Target, a bacterial cysteine dioxygenase: MLSKWLFAVSARLPCRRIDRAPGKRYLERYFVGQLFGCRAYLHRFVDADRDEETHDHPFSAVAVCLAGGYDEERLTHVDLPGAPKMVLRKIRPGSINRIRGGGLGRGDFHRIVAAKPETWTFFLHGPRVSSWGFLRSLSSVVVYVHYREVVRAVPPPFDGATLPDWELRAPLGRDADRAPFGGCQ

Starting design, a 68-residue minibinder: SRLDELLEALDRAESLEEILREIRRFGAKILEVDFFIENGRRYAIITVSFKDDDGVDIPVTVLRRVRR

The predicted pose of the binder on its target:
Amino acid sequence: MLSKWLFAVSARLPCRRIDRAPGKRYLERYFVGQLFGCRAYLHRFVDADRDEETHDHPFSAVAVCLAGGYDEERLTHVDLPGAPKMVLRKIRPGSINRIRGGGLGRGDFHRIVAAKPETWTFFLHGPRVSSWGFLRSLSSVVVYVHYREVVRAVPPPFDGATLPDWELRAPLGRDADRAPFGGCQ
Amino acid sequence: SRLDELLEALDRAESLEEILREIRRFGAKILEVDFFIENGRRYAIITVSFKDDDGVDIPVTVLRRVRR
């Protein structure tokens, strides 16, 4: 019920479709507003598949799950050799998910590993304070790869291309190429 | 990708000398090399400027346990 209402409300908000790969839907981002360098979005997860790569953020953020739910891995520590140690967190409607930014060595790393189709979150982030990037690992090495906005060598599992003022050029949800309600996979 | 190839080469490397050789073989520029010890284990942190498949330089920070 709430997800249907959110879909209707988002029809009036600037909408950006974010794909995992060409033609493969992942996320719809709806601009709610901005004040004092903070920006607010609604995020609609239209694909249940996991993020491919663990990443941090250039800002601190709070994500509130409004409908659906998702599972998130959070990095706890690196103990080589072996995979980075992660803790699984189950995020359900009403959960508040805090994400610390601030760059390598300060910020949280996470990866969405499952999402219920038609999951909606309210995402509020503060001003950009750092670069951001992806963790890549094999059995004996971990690397942090800085995201470059003009480079598409590694597709982001989240919107890694932050165009200034994209909300001024984006169609509203009712006019956007968004997944129909009930058409999430 | 060139990055995937570098990662595989670094994963196979068994010494700091081999790690640095692979970084140089891929044409990456070493910006910083640091070391620390945690829980009796020695680690290297190596920051490089790496040229991707599109010819764009990207910063990459490598964490690796260093063996004797």

The site centred on the target strand from V142 to H146, flanked by the L138–V141 loop and a hydrophobic patch formed by V78, L80 and L104. The binder's third strand paired with this strand through backbone hydrogen bonds from P59, T61 and L63. Its first helix laid L3 and L7 against target V145 and V143, while binder D4 and R41 made salt bridges with target R136 and D79.

All structures and binding outcomes here were predicted in silico, not measured. Each mutant was built from the incumbent, the best design up to that point, and compared with it. Residues numbered up to 68 are the binder's, and higher numbers are the target's.

## Mutant 1: L3M

L3, in the first helix, rested against target V145. Methionine was predicted to be tolerated, and the starting design remained the incumbent. M3 kept the contact, probably because it is a flexible hydrophobe of similar size.

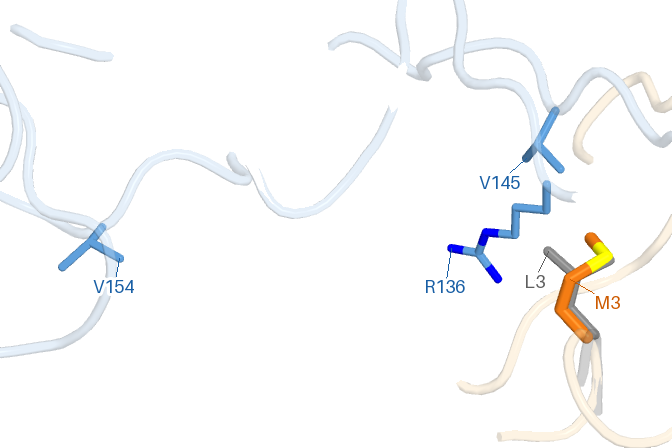
L3M beside target R136, V145 and V154, with the old side chain gray, the new one orange and target residues blue. Throughout, dashed lines are the polar contacts of just the one model drawn; only those that persist from model to model count as bonds in the text.

## Mutant 2: Y43R and P59L

Y43, on the second strand, grazed target L80, while P59 lay against H146 and shared a backbone hydrogen bond with it. The pair brought a large predicted loss and was dropped. No reliable pose emerged. A charge beside L80 or the loss of proline's rigidity could have been responsible.

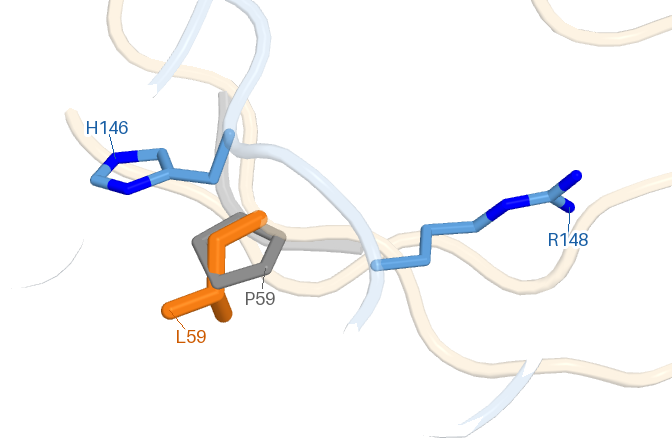
P59L with target H146 and R148.

## Mutant 3: D57E

On the third strand, D57 hydrogen-bonded to target R148 through its backbone. Computed binding hardly moved, so aspartate stayed. E57 had no persistent target contact, suggesting that this bond mattered little.

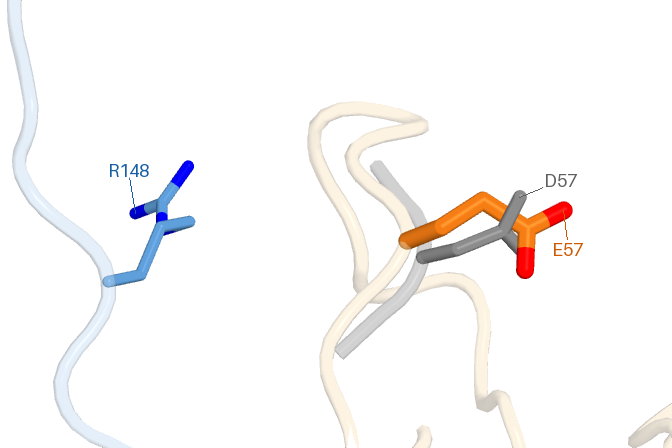
D57E with target R148.

## Mutant 4: L3T and V56Y

L3 covered target V145, and V56, on the third strand, only brushed R148. Computed binding went down, and neither mutation was kept. Y56 settled against R148, but T3 left V145 and merely skimmed R136. Threonine may be too short and polar here, although its effect was not isolated.

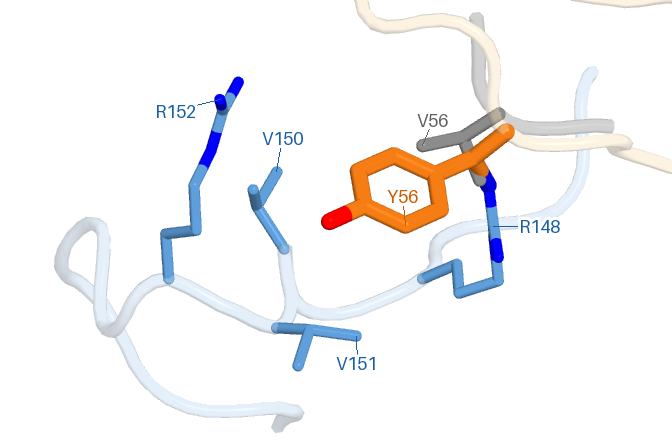
V56Y with target R148, V150, V151 and R152.

## Mutant 5: E8R and L10E

Both helix residues lay at the fringe of the target loop, E8 by L138 and L10 by S140 and V141. The mutant was predicted to be severely damaging and was discarded. The complex could not be placed with confidence. A carboxylate beside V141 might be costly, but so might the charge reversal at position 8.

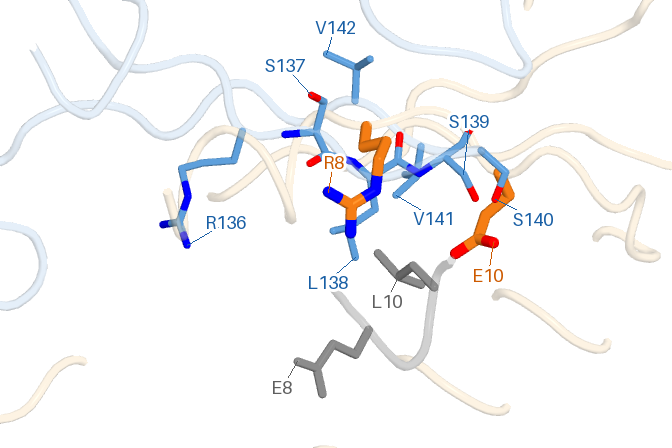
L10E and E8R overlaid on the incumbent's pose, with target residues R136 to V142.

## Mutant 6: L10A and I45M

L10 lightly touched target S140 and V141, whereas I45, on the second strand, had no lasting target contact. Together the mutations gave a predicted gain, and this mutant became the incumbent.

A10 and M45 met the target much as their predecessors had. Elsewhere, binder D11 gained packing on S139 and a hydrogen bond to the V141 backbone, and Y43 closed onto L80, while the L7–R136 and V60–V143 contacts disappeared. The binder may have reseated itself against the loop, but neither mutation could be credited separately.

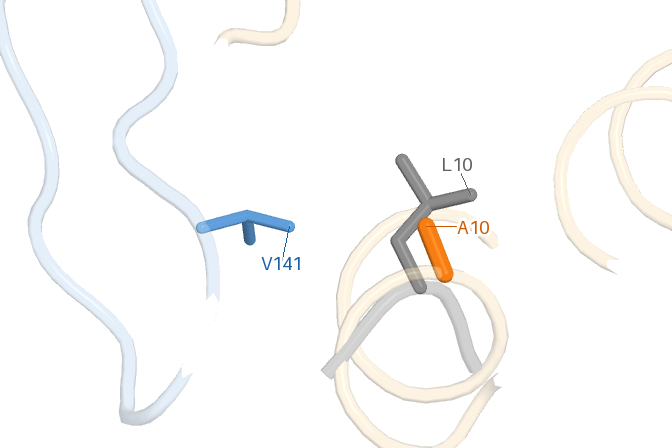
L10A with target V141.

## Mutant 7: L7Y and N39R

L7 sat on target V143, and N39, in a binder loop, made no regular contact. The result was a predicted loss, leaving the incumbent in place. R39 lay against target H77 and hydrogen-bonded to it. Y7 spread across V143 and V145, apparently displacing binder L3 and V60 from V145. Binder D52 also came near the like-charged E149.

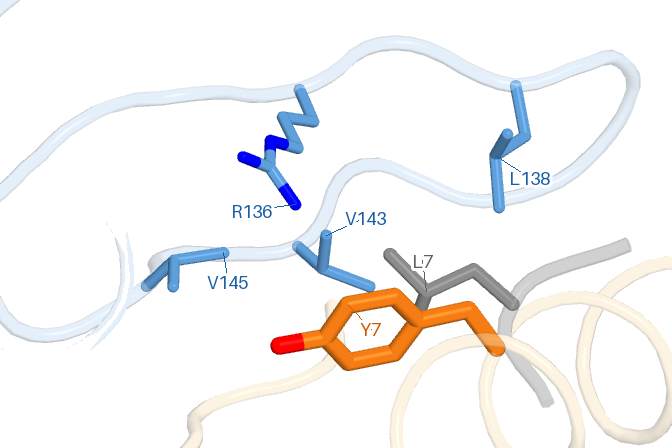
L7Y with target R136, L138, V143 and V145.

## Mutant 8: L7Y

The leucine on target V143 was again replaced, this time with N39 intact. Computed binding fell steeply, and the mutant was rejected. Y7 touched R136, V143 and V145. Again L3 and V60 left V145 and D52 approached E149, but now the P59–H146 backbone bond also broke. The ring probably wedged the partners out of alignment, and the milder loss in mutant 7 suggests that R39 partly compensated.

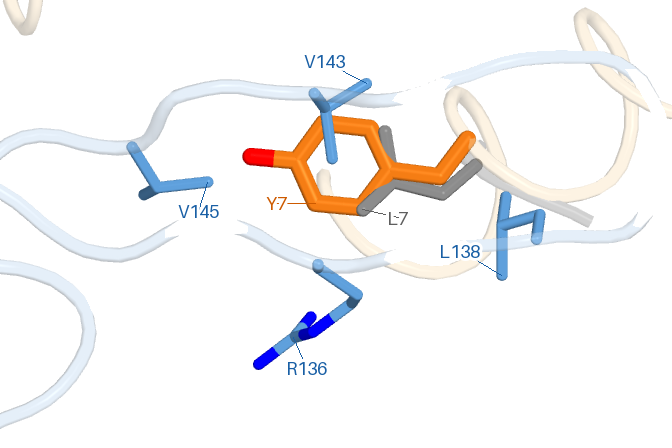
L7Y alone, with target R136, L138, V143 and V145.

## Mutant 9: L3M and T61V

L3 contacted target V145, while T61 leaned on L104 and paired with the Y144 backbone. Neither a gain nor a loss was predicted, so the incumbent stood. M3 reached V145 and E149, and V60 lost V145. V61 preserved threonine's contacts, implying that the hydroxyl had contributed little.

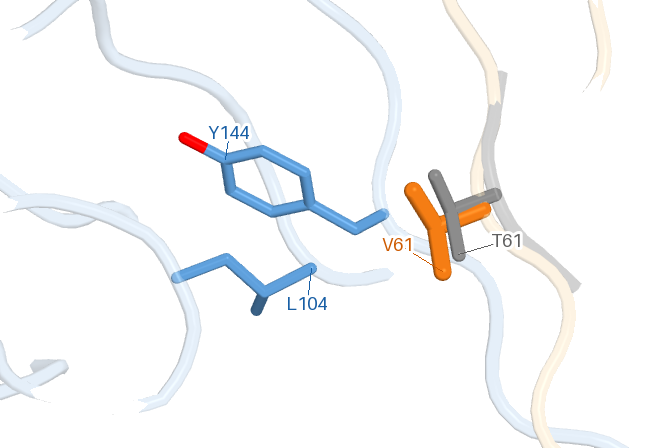
T61V with target L104 and Y144.

## Mutant 10: L3Y

Tyrosine replaced the leucine on target V145. This was predicted to be highly damaging and was not retained. Y3 still touched V145, but V60 no longer did, and the P59–H146 backbone bond vanished. As at position 7, a bulky ring seemed to pry open the end of the strand pairing.

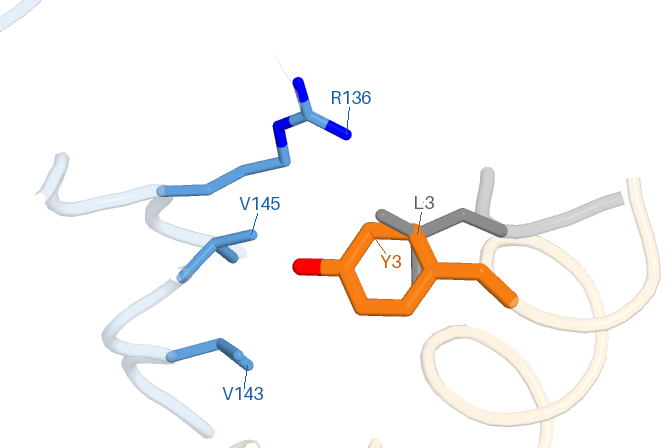
L3Y with target R136, V143 and V145.

## Mutant 11: I58R and L63Y

On the third strand, I58 lay against target R148, while L63 covered L80 and paired with the V142 backbone. A large predicted loss ruled this mutant out. R58 only skirted H146 and R148, and Y63 kept the backbone bond but traded L80 for L104. Repulsion between the arginines and poorer coverage of L80 were both plausible causes.

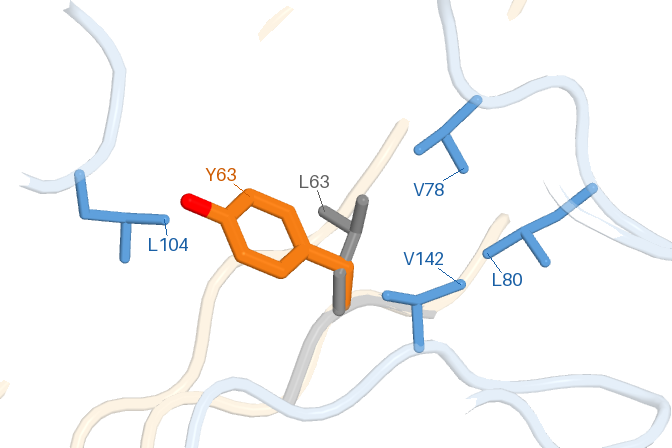
L63Y with target V78, L80, L104 and V142.

## Mutant 12: L3Y and L63M

L3 and L63 rested on target V145 and L80, respectively. Computed binding dropped sharply, and the incumbent was unchanged. Y3 shifted to E149, and M63 shifted to V78 while staying paired with V142. The Y43–L80, V60–V145 and P59–H146 backbone interactions were lost. Because L3Y alone had caused a large predicted loss, this said little about methionine at 63.

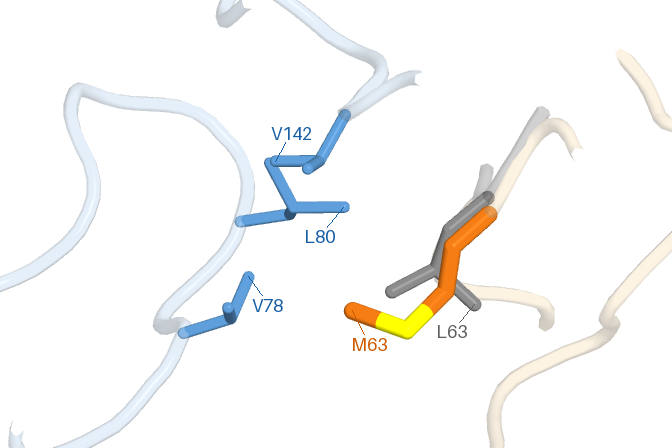
L63M with target V78, L80 and V142.

## Mutant 13: D11G and R65A

D11 nestled into the target's L138–V141 loop, hydrogen-bonding to its backbone and to the S139 and S140 side chains. R65, on the third strand, lay against L80. The predicted loss was severe, and both mutations were discarded. No dependable pose was found. Removing the carboxylate that organized the loop contacts was the likelier cause, though it was not tested alone.

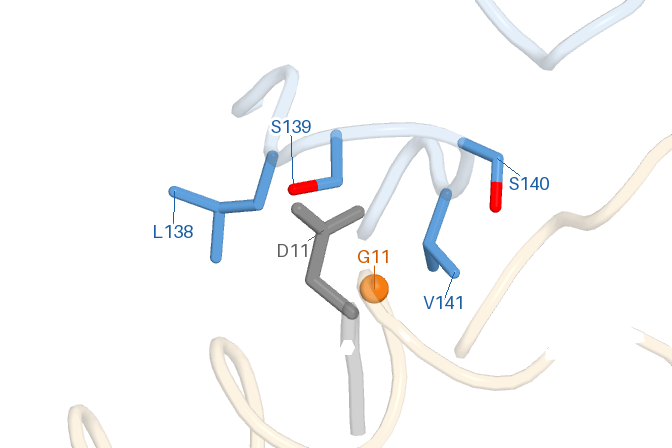
D11G with target L138, S139, S140 and V141.

## Mutant 14: A10I and R65Q

A10 was in slight contact with target S140 and V141, and R65 rested on L80. The pair was predicted to be tolerated, without displacing the incumbent. I10 grazed V141, Q65 grazed P81 and S140, and both the R41–D79 salt bridge and D11's packing on S139 lapsed. These interactions therefore seemed dispensable, and position 10 did not appear to require a small residue.

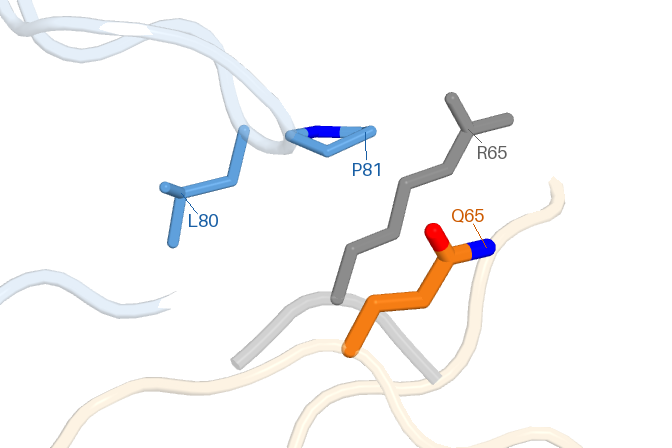
R65Q with target L80 and P81.

## Mutant 15: L7K and I58Y

L7 packed against target V143, and I58 against R148. Computed binding went far down, so neither mutation was carried forward. The pose became too uncertain to interpret. Lysine would have put a charge on a hydrophobic surface near R136, a plausible penalty, though Y58 may have contributed.

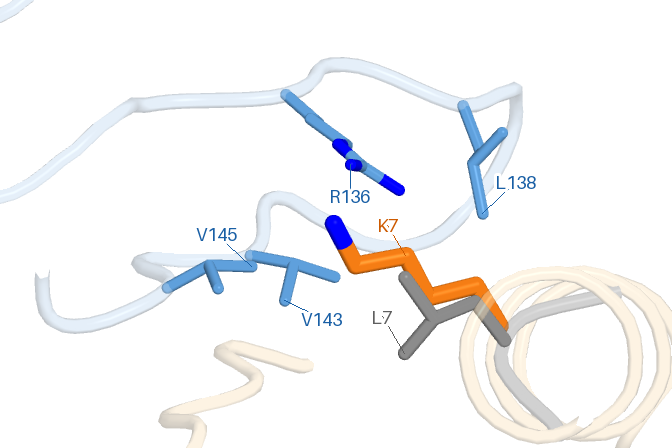
L7K overlaid on the incumbent's pose, with target R136, L138, V143 and V145.

## Mutant 16: I58F

Phenylalanine replaced the isoleucine beside target R148. Computed binding stayed about level, and I58 was retained. F58 lay against E149 instead, binder D52 formed a salt bridge with R152, and V60 lost V145. This edge of the site apparently had room for a ring, which pointed toward L7K as the larger problem in mutant 15.

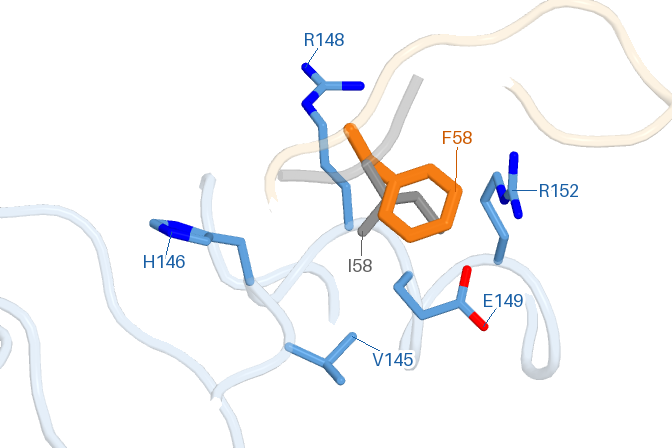
I58F with target V145, H146, R148, E149 and R152.

## Mutant 17: T61N

T61 touched target L104 and paired with the Y144 backbone. Asparagine was predicted to be advantageous, and the mutant became the incumbent. N61 kept both interactions and added a hydrogen bond to H146, although the V60–V145 and R64–S140 packing was lost. Its amide probably reached a partner that neither threonine nor valine could engage.

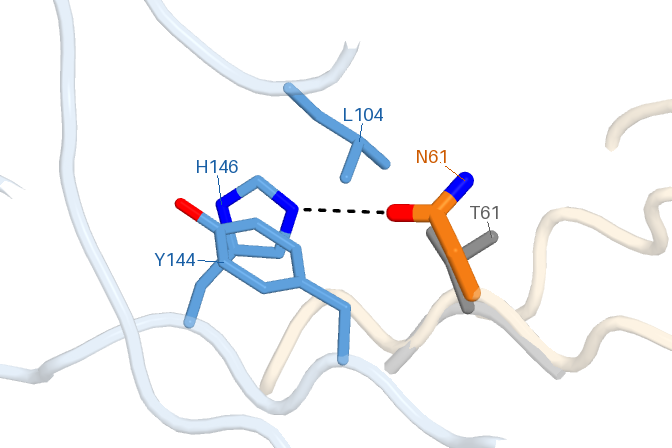
T61N with target L104, Y144 and H146.

## The resulting design

The best design carried L10A, I45M and T61N, with a confidently modelled interface and a large predicted gain over the start.

Its sequence: SRLDELLEAADRAESLEEILREIRRFGAKILEVDFFIENGRRYAMITVSFKDDDGVDIPVNVLRRVRR

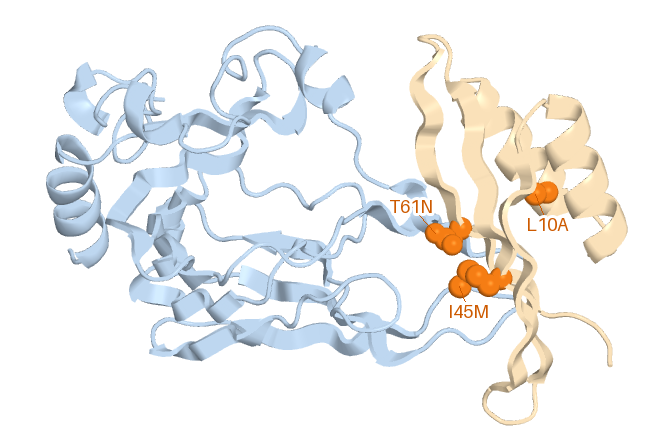
The whole complex, with the target pale blue, the binder pale orange and side chains that differ from the start as orange spheres.

The predictions favored a binder strand paired with target V142, Y144 and H146 through positions 63, 61 and 59. Asparagine at 61 added a polar link to H146, and leucine at 63 covered V78 and L80. On the helix, they favored medium-sized hydrophobes against V145 and V143, namely leucine or methionine at 3 and leucine at 7, with aspartate at 11 gripping the serine loop. Alanine at 10 and methionine at 45 were favored as a pair, while positions 57, 58 and 65 tolerated some variation.

The clearest thing to avoid was tyrosine at 3 or 7, which on its own disrupted the modelled strand pairing at H146. Charges at 7, 10, 43 or 58, glycine at 11 and replacements for P59 or L63 also accompanied large predicted losses, though only in combination with other mutations.